Fitting a helical minibinder to a Crp/Fnr family regulator

The site on this Crp/Fnr family transcriptional regulator from Flavobacteriales mixes oily and charged side chains on a largely helical surface, bordered by strands and loops. A binder must cover the nonpolar parts without stranding charges away from water or a partner. All structures and outcomes here are computed, with each change judged by how a predictive model rates the interface, and none is measured.

Target sequence: MYSLQEIIHHYYPISEQSFNKIEALVMKVEMPKKTIVFDPKQYEPKFYFIAKGSARVYVVDDEGNEVSYILFLEKDYLLSFDGYLHQKPSYEYIELLEDSVLYELNTEDLKYLYETDLELANFGRVLADKFAYYTESRFIDRLSLSATARYIKLIETYPEILQRIPLKYIASYLGITQVSLSRIRAKI

Starting binder, 66 residues: MTEAERLRELFAELRAVPLDAAFRLELYRLMVEYLAAGGNEARARRAFERIERYVRAYLERKRRER

Replacements are always in the binder, and target residues are marked as such. Each variant is compared with the working design, the best so far.

1. R8Q replaces a helix 1 arginine that lies against target I140 and hydrogen-bonds to target S144, while R29V replaces a helix 2 arginine that grazes target D82 and Y91. The modelled interaction is essentially unchanged, and the starting design stays. Q8 only brushes the target and V29 makes no lasting contact, so neither arginine seems essential at this stage.

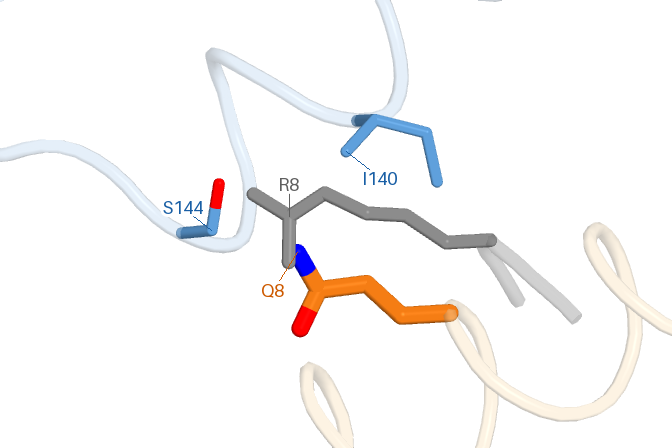
R8Q near target I140 and S144, with the old side chain gray, the new one orange and target residues blue. These views use one predicted model apiece and draw its polar contacts as dashes; a bond that most other predictions lack is treated as absent in the text.

2. F11H alters a helix 1 ring resting on target E136, F139 and I140, and G38D alters a loop glycine whose backbone hydrogen-bonds to target R142. The pair is expected to hurt. No reliable pose emerges, so the cause is uncertain, though histidine may be too polar for the patch, or aspartate too restrictive for the loop.

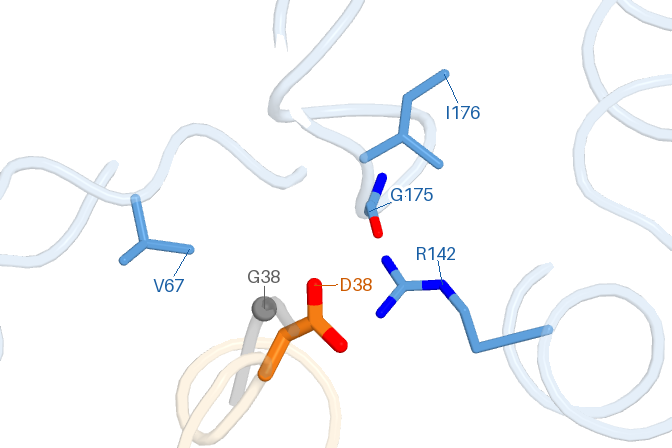
G38D with target V67, R142, G175 and I176.

3. Y28F and Y34L change two helix 2 tyrosines. Y28 touches target F81 and F131 and hydrogen-bonds to target E92, while Y34 covers target F139, R142 and L143. Predicted binding holds about level, and neither replacement is kept. F28 meets target F131 and T135, and L34 retains target F139 and R142, suggesting that both hydroxyls are dispensable.

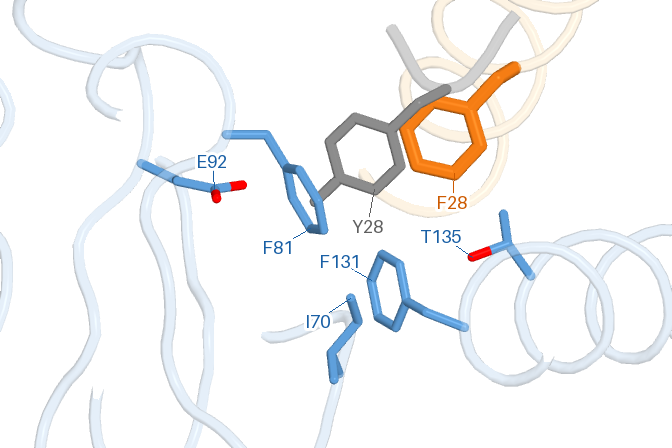
Y28F with target F81, E92, F131 and T135.

4. R8I revisits the arginine at target I140 and S144, and A21P changes an alanine with no steady contact at the start of helix 2. The modelled interaction gets much stronger, and this becomes the working design. I8 and the neighboring L7 now pack against target L143, and binder R43 pairs with target D62. Isoleucine plausibly suits the oily surface, while proline may steady the start of the helix without touching the target. Their contributions cannot be separated.

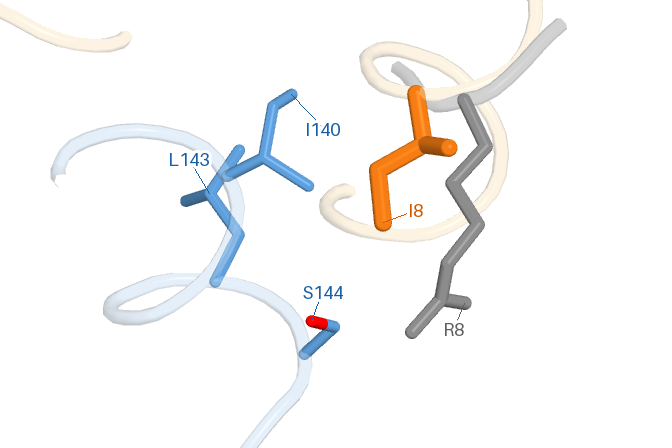
R8I with target I140, L143 and S144, the old binder overlaid on the new pose.

5. In helix 2, V32Y enlarges a residue touching target Y69, and L35I reshapes one lying on target R138. Together they are expected to hurt badly. Y32 reaches target I70, F131 and T135 as well, but I8 leaves target L143 and R24 loses its salt bridge to target D129. The larger ring may be levering the binder out of position.

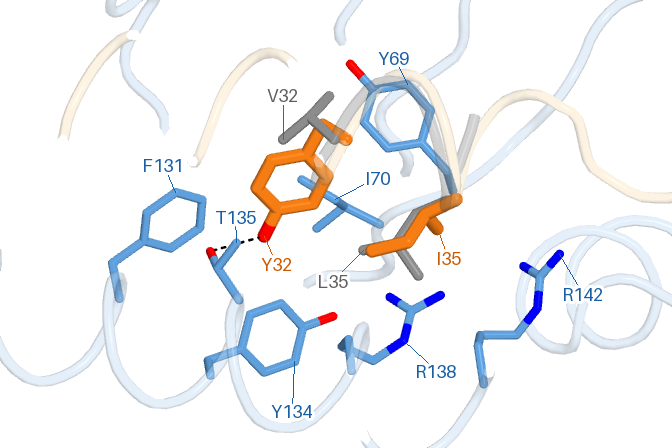
V32Y and L35I with target Y69, F131, T135 and R138.

6. R24L removes the helix 2 arginine paired with target D129, and Y28F trims the tyrosine now on target F131 and T135. The modelled interaction gets far weaker. L24 finds no steady partner, while F28 keeps both contacts and adds target A132. Since Y28F was tolerated in variant 3, albeit in another background, the missing salt bridge is the likelier cause.

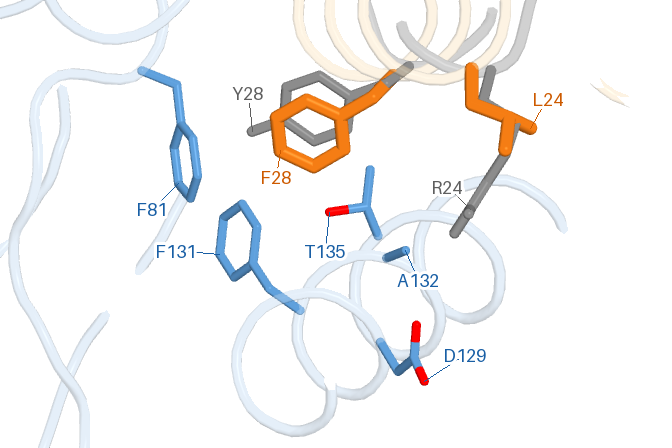
R24L and Y28F with target D129, F131, A132 and T135.

7. A4L enlarges a helix 1 alanine that skims target L143, and G38Q adds a side chain where the loop grazes target V67. A large loss of affinity is predicted. L4 packs against target L143 and S144, and Q38 meets target V67 and hydrogen-bonds to target S172, yet I8 loses target L143. L4 may crowd it out, or the loop may need glycine's flexibility.

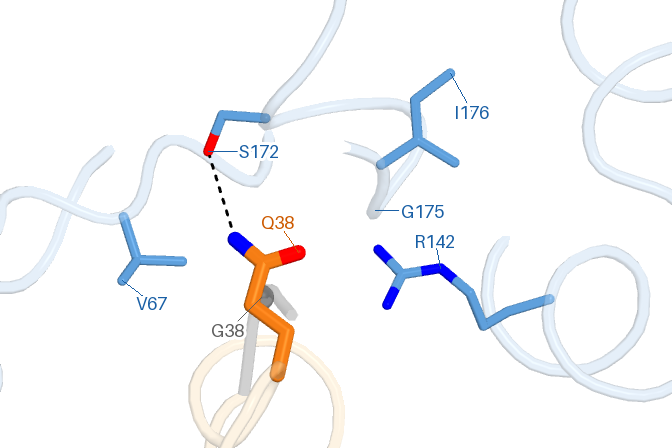
G38Q with target V67, R142 and S172.

8. R24F puts a ring in place of the partner of target D129, and Y34W expands the ring on target F139 and R142. The modelled interaction weakens sharply. F24 settles on target F131 and A132, and W34 adds target L143, but binder L35 and A36 lose target R138 and Y69. The added packing apparently cannot repay the lost charge pair and the disturbance along helix 2.

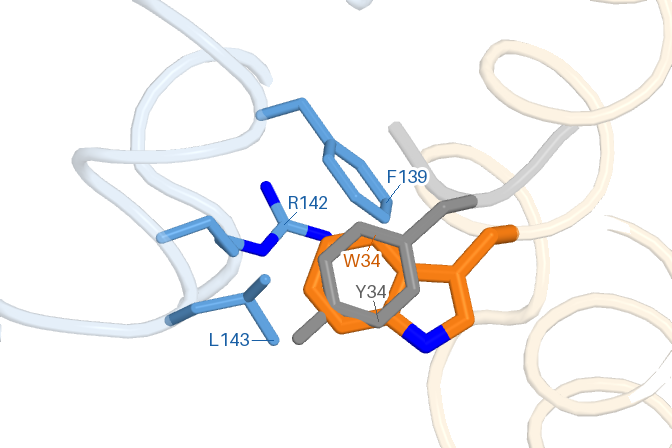
Y34W with target F139, R142 and L143.

9. R15M removes the helix 1 salt bridge to target E136, while Y34H changes the tyrosine over target F139 and R142. This variant is expected to hurt greatly, and the binder cannot be placed with confidence. Either the lost charge or a smaller, more polar ring could be responsible.

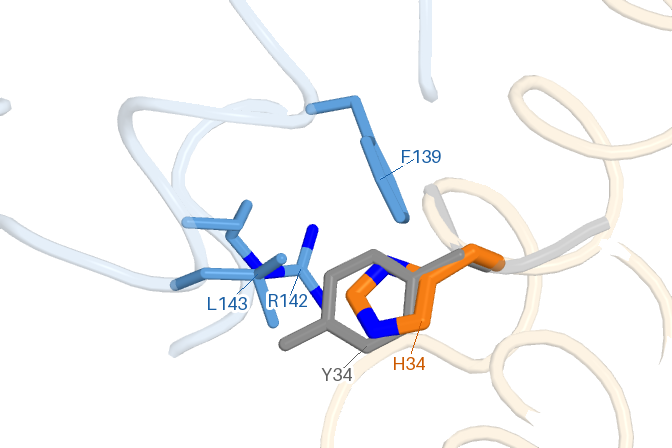
Y34H with target F139, R142 and L143.

10. I8W replaces the isoleucine on target L143, and F11M replaces the ring spanning target E136, F139 and I140. The modelled interaction becomes much weaker. W8 shifts to target I140, and M11 keeps only target E136. Helix 1 thus covers less of the hydrophobic patch, a likely reason for the decline.

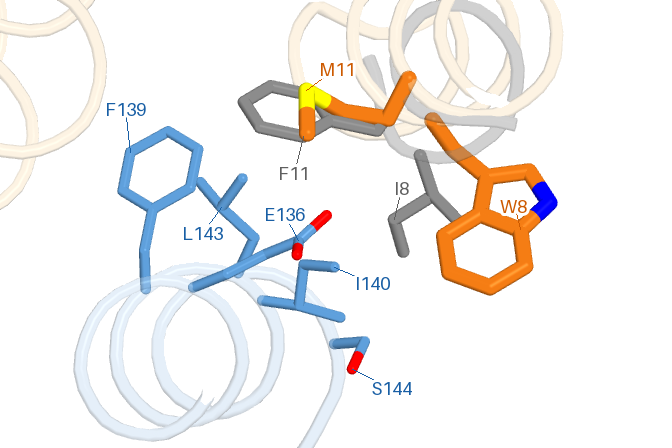
I8W and F11M with target E136, F139, I140 and L143.

11. M31Q makes a polar residue of the helix 2 methionine lying across target T135, E136 and F139, and L35F enlarges the leucine at target R138. The combination is expected to hurt. Q31 hydrogen-bonds to target T135, and F35 spreads over target Y69, R138, F139 and R142, but binder Y34 and A36 lose contacts. The ring may displace its neighbors, or the amide may be costly to bury.

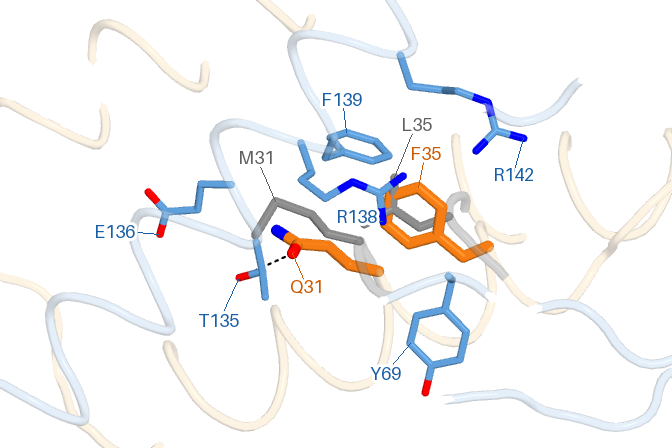
M31Q and L35F with target Y69, T135, R138 and F139.

12. Y28W enlarges the ring on target F131 and T135, and A37E adds charge where helix 2 just reaches target V67. Modelled binding gets far weaker. W28 gains target F81 and a hydrogen bond to target T135, while E37 remains peripheral. However, I8 slips off target L143, and R29 loses a salt bridge it had formed with target D82, perhaps because tryptophan shifts the pose.

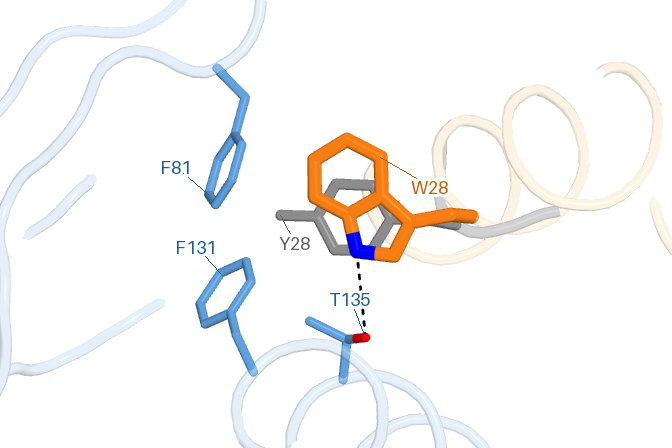
Y28W with target F81, F131 and T135.

13. In helix 3, R43K replaces the arginine paired with target D62, and A44L enlarges an alanine with no regular contact. The modelled interaction gets stronger, and both replacements join the working design. K43 only grazes target D61 and D62, and L44 only brushes target R142, which does little to explain the gain. The effect may be indirect, since I8 now also covers target I140.

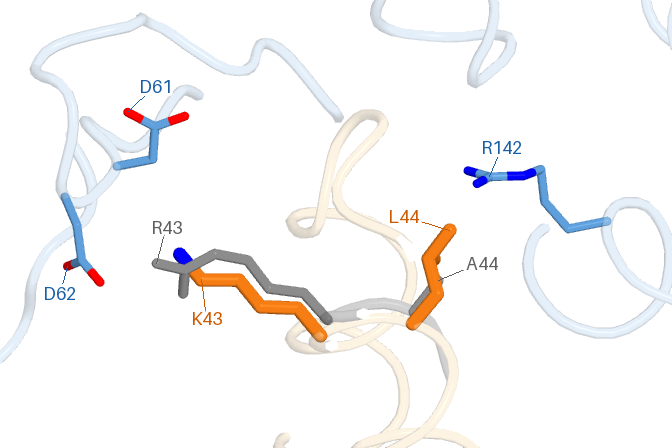
R43K and A44L with target D61, D62 and R142.

14. F11Y adds a hydroxyl to the ring on target E136, F139 and I140, and R15L removes the salt bridge to target E136. They are expected to hurt severely. Y11 hydrogen-bonds to that glutamate but leaves target F139 and I140, and L15 has no stable contact. One hydrogen bond seems poor compensation for both packing and a charge pair.

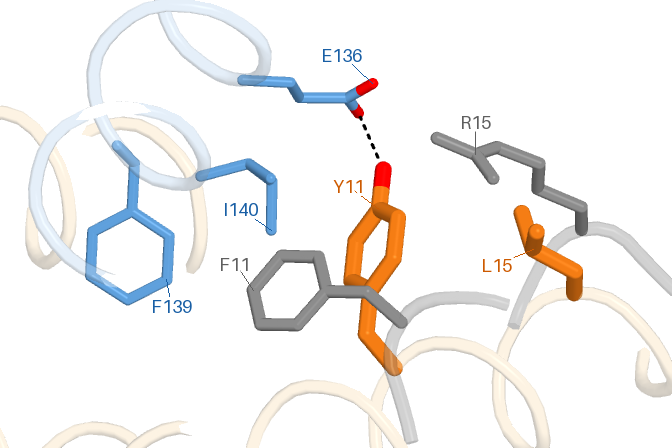
F11Y and R15L with target E136, F139 and I140.

15. L44M changes the leucine brushing target R142, and I51V shortens a helix 3 residue on target F139. The modelled interaction is left much weaker. M44 makes no steady contact and V51 still reaches target F139, but I8 loses target L143. These small local differences do not explain the size of the loss, though looser packing within the binder might.

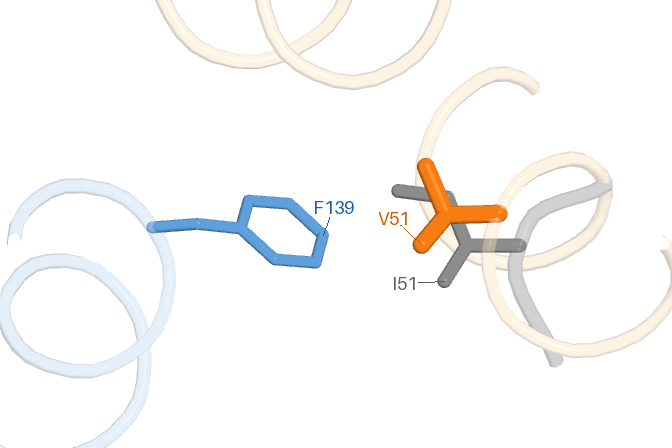
I51V beside target F139.

The best design is variant 13, carrying R8I, A21P, R43K and A44L. Its interface is confidently modelled, and it is predicted to bind far more strongly than the start.

Final sequence: MTEAERLIELFAELRAVPLDPAFRLELYRLMVEYLAAGGNEAKLRRAFERIERYVRAYLERKRRER

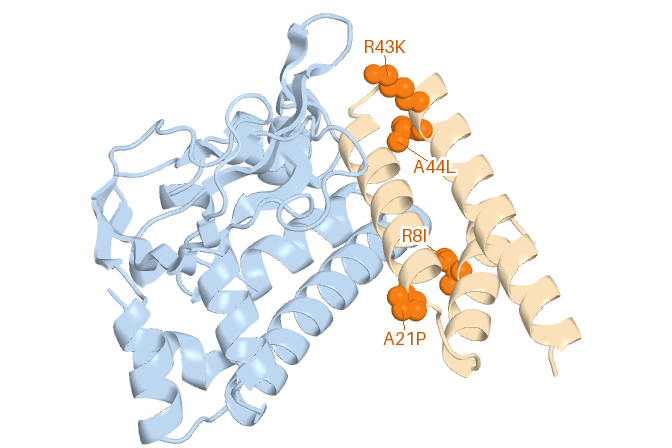
The final complex, with the target pale blue, the binder pale orange and side chains that differ from the start as orange spheres.

The predictions favor close nonpolar coverage of target F139, I140 and L143, supplied by binder L7, I8, F11, M31, Y34, F48 and I51. Binder Y28 covers target F131 and T135, while the modestly sized V32, L35 and A36 meet target Y69 and R138. Around this core, they favor arginines at binder positions 15 and 24, facing target E136 and D129. The salt bridge to target D62 appears expendable.

Because replacements came in pairs, the cautions are tentative. The predictions argue against polar residues at binder position 11, side chains on G38, and larger rings along helix 2. Extra contacts repeatedly accompany weaker modelled binding, often when binder I8 loses its seat on target L143.